Mutating a nanobody against an SCP2 domain-containing protein

The target was an SCP2 domain-containing protein from unclassified Nitrospirota: MRIAPGSIHNLIFRFILNKTINKNQEVCKRLKEIKGKAFLLEADDIKRSYCFYVDDGSVKVDFDRKRRPDVIMQGDFDTFLRLFLHKEDADSLFFSRRLVIKGDIKTSVFFKNLLEHL

The starting nanobody, numbered sequentially rather than by an antibody scheme, was: EVQLVESGGGLVQPGGSLRLSCAASGRTDGILLLGWFRQAPGKGRELVASIDTPDDNTYYPDSVEGRFTISRDNAKRMVYLQMNSLRAEDTAVYYCAALAVLPDGDSETYWGQGTQVTVSS

Computed backbone of the complex, before any changes:
Amino acid sequence: MRIAPGSIHNLIFRFILNKTINKNQEVCKRLKEIKGKAFLLEADDIKRSYCFYVDDGSVKVDFDRKRRPDVIMQGDFDTFLRLFLHKEDADSLFFSRRLVIKGDIKTSVFFKNLLEHL
Amino acid sequence: EVQLVESGGGLVQPGGSLRLSCAASGRTDGILLLGWFRQAPGKGRELVASIDTPDDNTYYPDSVEGRFTISRDNAKRMVYLQMNSLRAEDTAVYYCAALAVLPDGDSETYWGQGTQVTVSS
């Protein structure tokens, strides 16, 4: 397997994605509109990063980090948890710069709208 | 750079209505998200409405859902907030905000100076 022995953070990340995004059928239906897009999440406070990409109707962790990201999001780890657990609205996080986005910003706006329907 | 100027604030009785306007100027072709925030004395700034471009998807928190409506007129570079059934707790300074893409691919948030809304009998 391509998973390194010390990659437990990526396995936890996969679990989170599966329990939040991939279990929601309406969100997965809309994910088809951004098929092939790749995301890099940089949690600066813990010096870790996480990659995922949109497959046909789901999101998958990019364990190998081979994909060039279309979207880069930067913020603290807690901010990403609040986003994925729907504990704070994404627009407030973006407007306040608690989440900073770079790259394909239209894809980022589309994705944040999906998260608001979780 | 994006400049935002709010107008339409004022004094209104409970149950009344106001329409706020926000004129956007400068480099507005990069705007991807527009919104209205409010800040009551001694409180933090909170989002009350947002609208994305170009699809006009909207978001409202529960506190204003059904009473406030955000809209935009792209040709006039205007963003509006229609506020109906106003309550005393809606009293605040209201700010227009824009999230825009910069030429280098980064993003930036721009804020207006605010317009006072006072709901008082």

Every structure and binding outcome described here was computed, and none was measured.

The first step, L32F/L99R written as L32→F/L99→R in the binder, greatly weakened predicted binding relative to the starting design, which served as the reference. The binder's L32 in CDR1 had rested against the target's V109, and its L99 in CDR3 against the target's F95. The variant could not be placed reliably on the target. A charged arginine may have been a poor substitute in a nonpolar contact, but this step could not separate the two mutations.

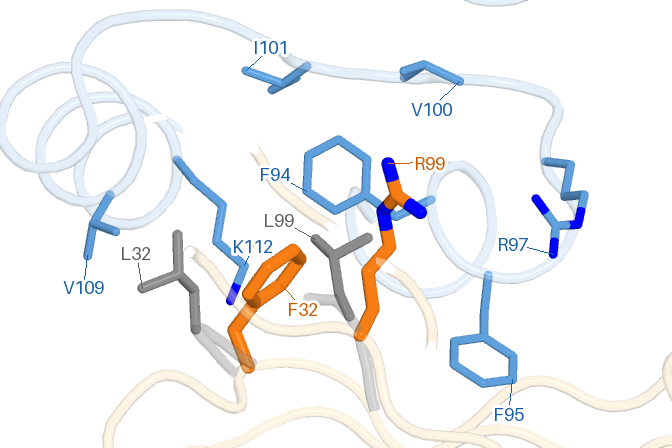
L32→F and L99→R near the target's F95 and V109, with old side chains gray, new ones orange and target residues blue. These views use one predicted model apiece and draw its polar contacts as dashes; the text goes by what most predictions agree on, which may be fewer bonds.

Introducing S107→K in CDR3 gave much looser predicted binding. The serine had hydrogen bonded to the target's R97 and to the backbone of its I101. No dependable complex emerged with lysine, whose positive charge was plausibly unwelcome beside the arginine.

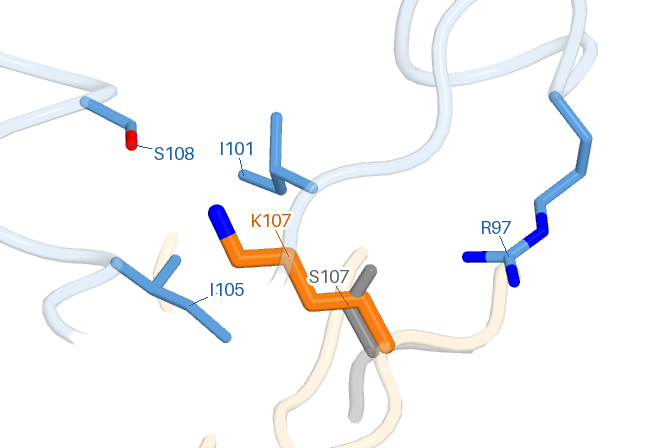
S107→K, laid onto the earlier design's pose, near the target's R97 and I101.

In the model, L32→V/L33→V/D52→N/L99→F appeared to leave the binder worse at binding. The three leucines had covered the target's V109, D91 and F95, while D52 in CDR2 had touched the target's V109 and hydrogen bonded to its N113. The shorter valines or the bulkier phenylalanine could have spoiled the fit, but the variant's position was too uncertain to tell.

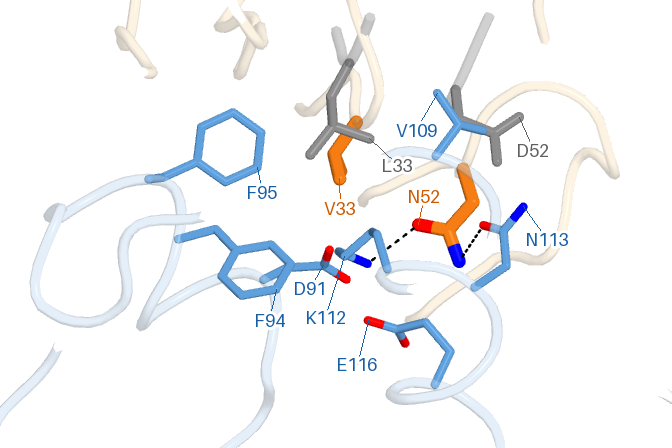
L33→V and D52→N near the target's D91, F95 and N113.

With S50→N in CDR2, the predicted interaction was severely undermined. The serine had sat against the target's D91 and hydrogen bonded to it. Asparagine can also donate hydrogen bonds, yet it yielded no trustworthy binding geometry, suggesting that the site needed the small size of serine as well as its polarity.

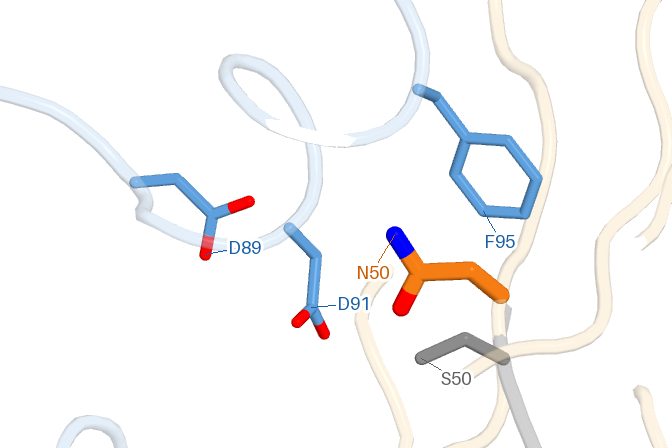
S50→N near the target's D89, D91 and F95.

The effect of N57→S/T109→M was to lower predicted affinity sharply, leaving no well-defined complex. The binder's N57 in CDR2 had only grazed the target's N113. Its T109 in CDR3 had lain against the target's F95 and R97 and hydrogen bonded to the F95 backbone. Methionine has no hydroxyl to offer, which made it the likelier, though unproven, cause.

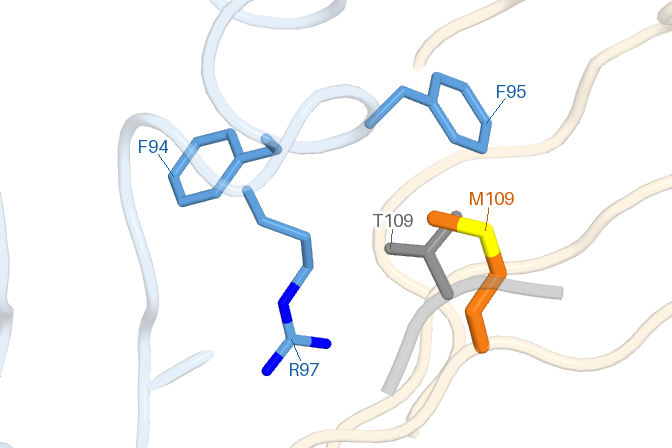
T109→M near the target's F94, F95 and R97.

The L99→I/G105→F variant was predicted to bind far less tightly than the reference. The binder's L99 had contacted the target's F95, and its G105 in CDR3 had formed a main-chain hydrogen bond with the target's G103. No reliable arrangement was found. Glycine permits backbone shapes that phenylalanine disfavors, so the loop may have been distorted, although the isoleucine could also have contributed.

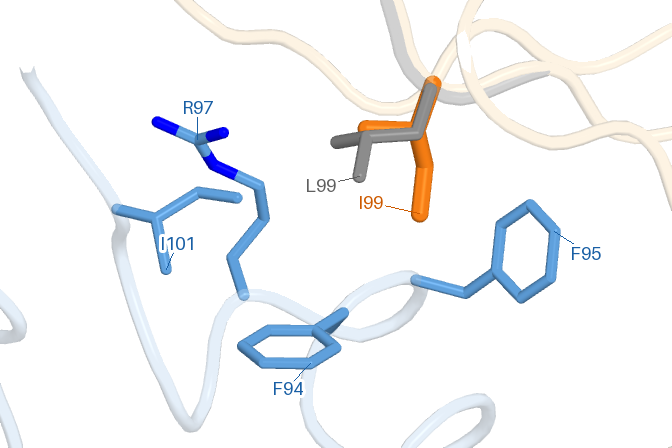
L99→I, laid onto the earlier design's pose, near the target's F94 and F95.

Y59→H/E108→N in the binder greatly weakened predicted binding. Y59 in CDR2 had leaned on the target's D89, and E108 in CDR3 had formed a salt bridge with the target's R97. A neutral asparagine could not keep that charge pairing, and histidine offered a smaller ring. Either might explain why the model failed to settle on a complex.

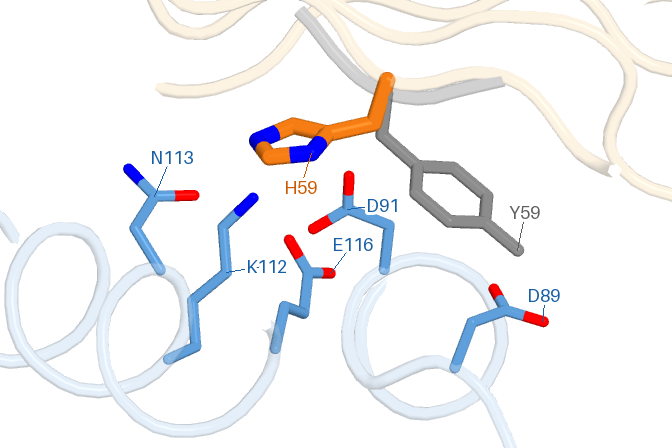
Y59→H, laid onto the earlier design's pose, near the target's D89 and D91.

Introducing L32→G/L33→S/G35→Y/S107→N also gave much looser predicted binding, with no credible placement. The mutations stripped away the CDR1 leucines that had met the target's V109, D91 and F95, and put a large ring where G35 had just reached the target's F95. They also replaced the serine bonded to the target's R97 and I101. Lost packing and crowding were both plausible, and the starting design remained the reference.

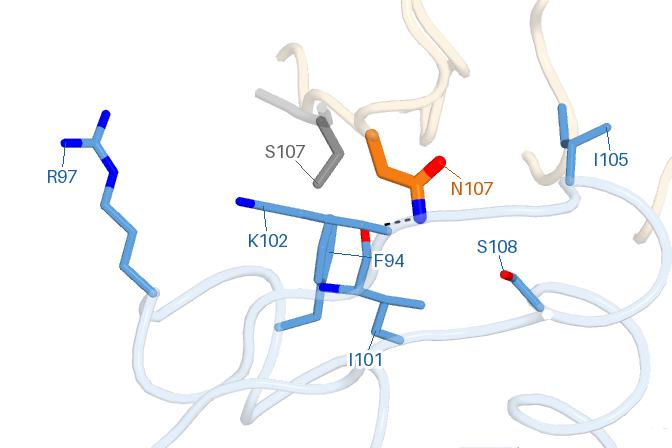
S107→N near the target's R97 and I101.

In the model, L32→F alone appeared to make the binder far better at binding. Leucine had reached only the target's V109, whereas phenylalanine also lay against its I101 and I105, and the binder's Y59 gained a hydrogen bond to the target's D89. The broad ring probably covered this hydrophobic patch more fully. The result also pointed to L99→R as the harmful mutation in the first step. The F32 variant became the reference.

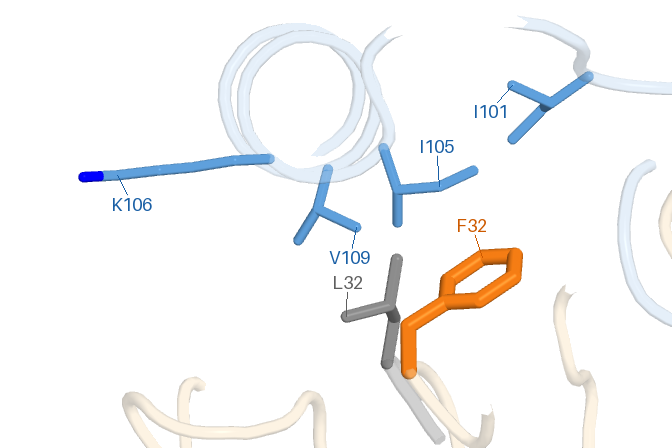
L32→F near the target's I101, I105 and V109.

With N57→T, the predicted interaction was essentially undisturbed. Threonine settled against the target's N113, which asparagine had only brushed. That closer contact at the edge of the interface brought no clear benefit, and the mutation was set aside.

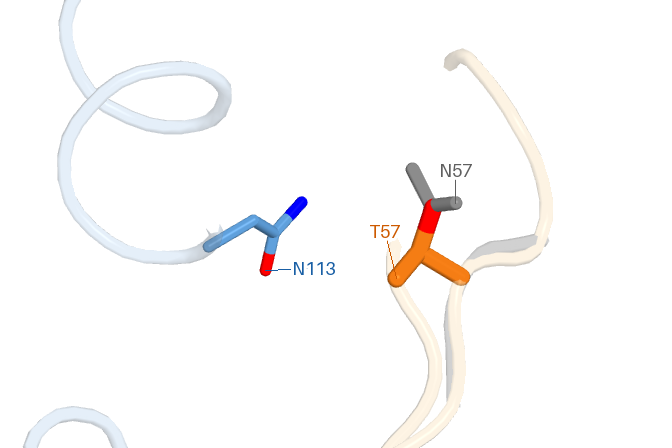
N57→T beside the target's N113.

The effect of F32→G/V101→T was a steep fall in predicted affinity, and the binder could no longer be positioned with confidence. Glycine removed the ring spanning the target's I101, I105 and V109. Threonine put a hydroxyl where the binder's V101 in CDR3 had met the target's I105. Both mutations took nonpolar surface from the same patch, a likely reason for the loss.

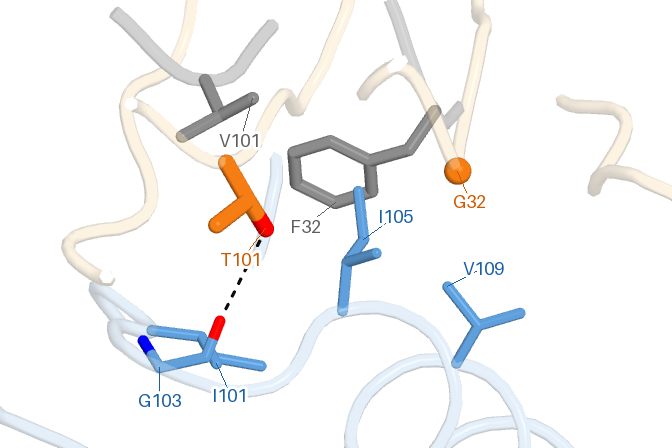
F32→G and V101→T near the target's I101, I105 and V109.

The D106→Q variant was predicted to bind about as tightly as the reference and was not kept. The CDR3 aspartate had formed a salt bridge with the target's K102, which glutamine hardly reached, and the hydrogen bond from the binder's Y59 to the target's D89 also disappeared. Neither interaction seemed to be essential.

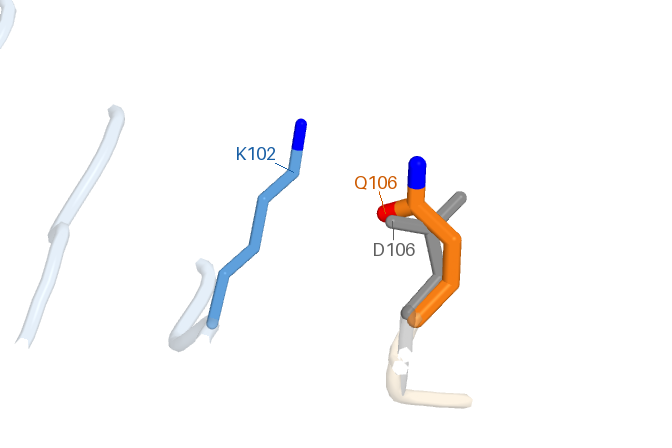
D106→Q beside the target's K102.

N57→T/L99→V/L102→G/S107→Q in the binder strengthened predicted binding. Where S107 had bonded to the target's R97, glutamine hydrogen bonded to the backbone of the target's L99 and I101 and lay along its V100. A long, neutral side chain ending in an amide seemed well suited to that exposed main chain. The binder's T57 hydrogen bonded to the target's N113, its V99 kept the leucine's contacts with F94 and F95, and its position 102 made no lasting contact before or after.

The surrounding packing shifted too. The binder's F32 and L33 reached the target's F94, and its S50 reached F95, while contacts from the binder's L33, L47 and Y59 to the target's K112, D91 and E116, respectively, were lost. No single mutation could be credited, and all four passed into the new reference.

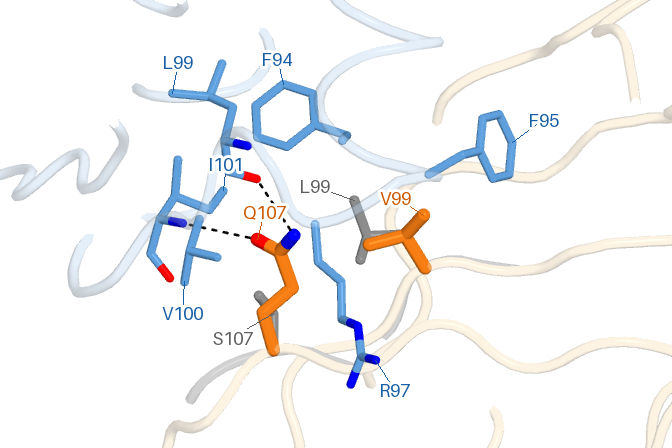
S107→Q and L99→V near the target's F94, F95, L99, V100 and I101.

Introducing L34→I in CDR1 left predicted binding steady. Leucine and isoleucine alike made only glancing contact with the target's F95, so the change in branching probably mattered little to the interface. The reference was unchanged.

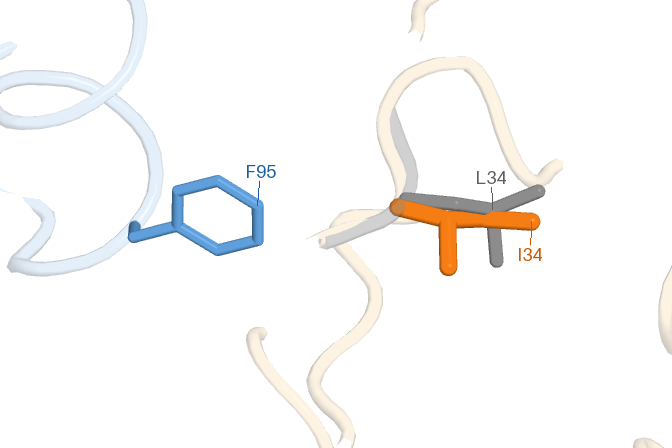
L34→I near the target's F95.

In the model, Q107→T appeared to leave the binder far worse at binding. Threonine kept a hydrogen bond to the backbone of the target's I101, touched that residue, and bonded to the target's R97 through the main chain, while the binder's T109 also met R97. However, the glutamine's contacts with the target's L99 and V100 vanished. The binder's F32 also left the target's F94, and its T57 lost the hydrogen bond to N113. The short, branched side chain apparently could not hold the arrangement that glutamine had supported.

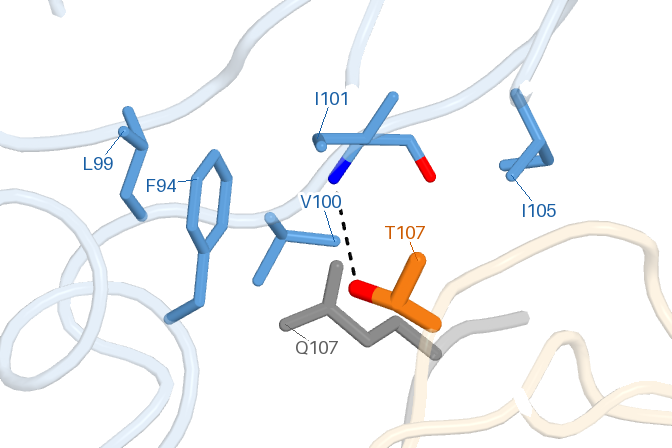
Q107→T near the target's L99, V100 and I101.

With L34→I/D52→S, the predicted interaction was reinforced, and both mutations entered the reference. The binder's I34 still only skimmed the target's F95. Its S52 kept the hydrogen bond to the target's N113 but gave up the aspartate's packing on V109 and K112 and its salt bridge with K112. The binder's D55 gained a hydrogen bond to N113.

Because L34→I alone had been neutral, the serine was probably responsible. Burying a carboxylate costs it its surrounding water, and the salt bridge may not have repaid that cost. A smaller residue may also have let CDR2 settle around the target's N113.

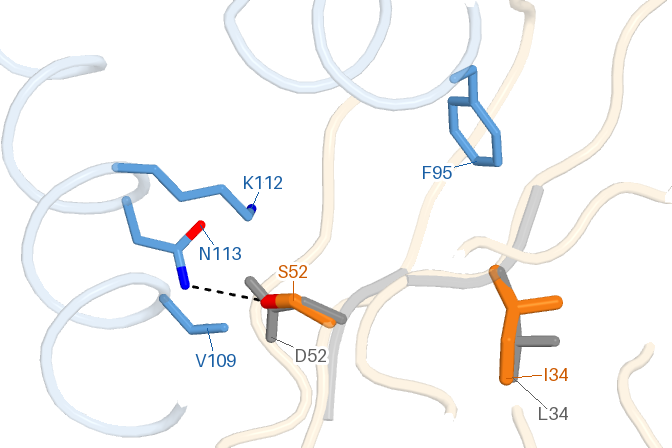
D52→S and L34→I near the target's F95, V109, K112 and N113.

The effect of S52→D/T53→V/V99→N/Q107→T was to lower predicted affinity greatly. The binder's D52 restored the salt bridge with the target's K112, while its V53 lost the threonine's faint contact with V109. The polar N99 touched the target's F95 but no longer F94, and T107 exchanged the contacts with the target's L99, V100 and I101 for a main-chain bond to R97. The binder's Y59 and W111 gained contacts, but its F32 withdrew from the target's F94 and I101. Q107→T had already been damaging alone and may have accounted for much of the loss.

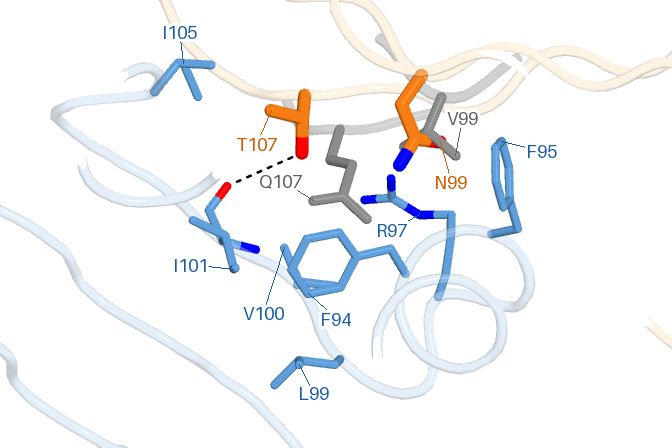
Q107→T and V99→N near the target's F94, F95, R97, L99, V100 and I101.

The I34→L/V101→I variant was predicted to bind about as tightly as the reference and was not adopted. The binder's position 34 stayed marginal, and isoleucine at 101 met the target's I105 just as valine had, so the extra carbon seemed to add little. The binder's S50 lost contact with the target's F95, and its T57 lost the hydrogen bond to N113, without evident penalty.

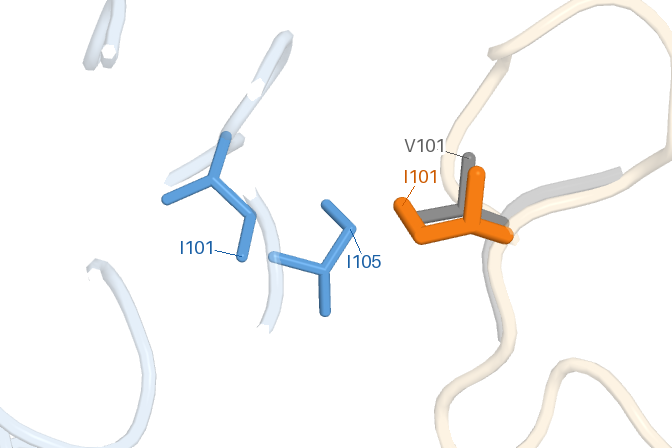
V101→I near the target's I101 and I105.

L33→M/S52→D in the binder greatly weakened predicted binding. Methionine kept the leucine's contacts with the target's D91, F94 and F95 and extended to K112, with which aspartate again formed a salt bridge. Meanwhile the binder's F32 lost the target's F94, and its T57 no longer hydrogen bonded to N113. The result fitted the earlier preference for serine at 52, although the flexible methionine may have shared the blame.

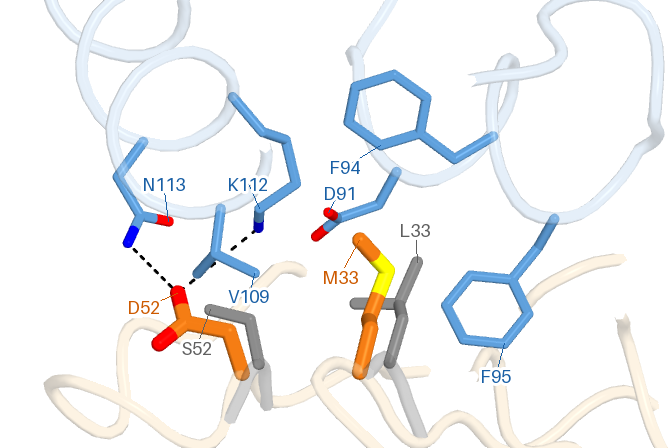
L33→M and S52→D near the target's D91, F94, F95, K112 and N113.

The best design was the reference that emerged from the L34→I/D52→S step. It carried L32→F/L34→I/D52→S/N57→T/L99→V/L102→G/S107→Q, had a confidently modelled interface, and was predicted to bind far better than the starting nanobody.

Its sequence was: EVQLVESGGGLVQPGGSLRLSCAASGRTDGIFLIGWFRQAPGKGRELVASISTPDDTTYYPDSVEGRFTISRDNAKRMVYLQMNSLRAEDTAVYYCAAVAVGPDGDQETYWGQGTQVTVSS

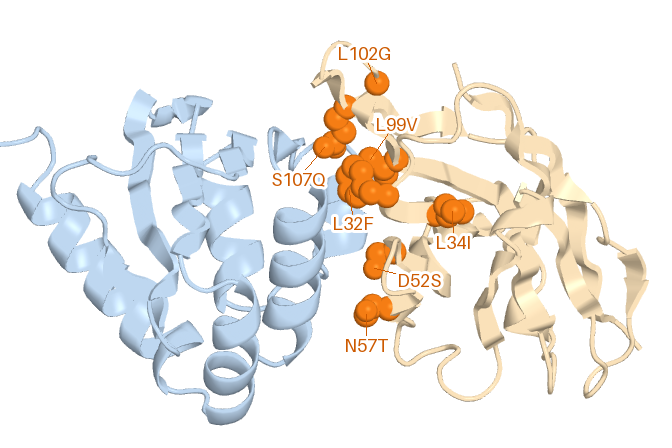
The final complex, with the target pale blue, the binder pale orange and side chains that differ from the start as orange spheres.

The predictions favored a binder that enclosed the target's F95 and covered the hydrophobic surface beside it. The binder's L33, framework F37 and L47, A97, V99 and T109 surrounded F95. An aromatic ring at binder position 32 spanned the target's F94, I101, I105 and V109, helped at I105 by valine or isoleucine at binder position 101.

Around this core, the predictions favored polar groups of the right length. The binder's small S50 bonded to the target's D91, and its S52, D55 and T57 to N113. Its Q107 reached the backbone of the target's L99 and I101, its T109 bonded to the F95 backbone, and its E108 paired with R97.

The clearest substitutions to avoid were asparagine at binder position 50 and lysine or threonine at 107. Charged or polar residues at 99, smaller residues at 32 and 33, and a return to aspartate at 52 were also disfavored, though only in combination with other mutations. Salt bridges to the target's K102 and K112 appeared dispensable, and the better-ranked designs relied on nonpolar fit and well-placed hydrogen bonds.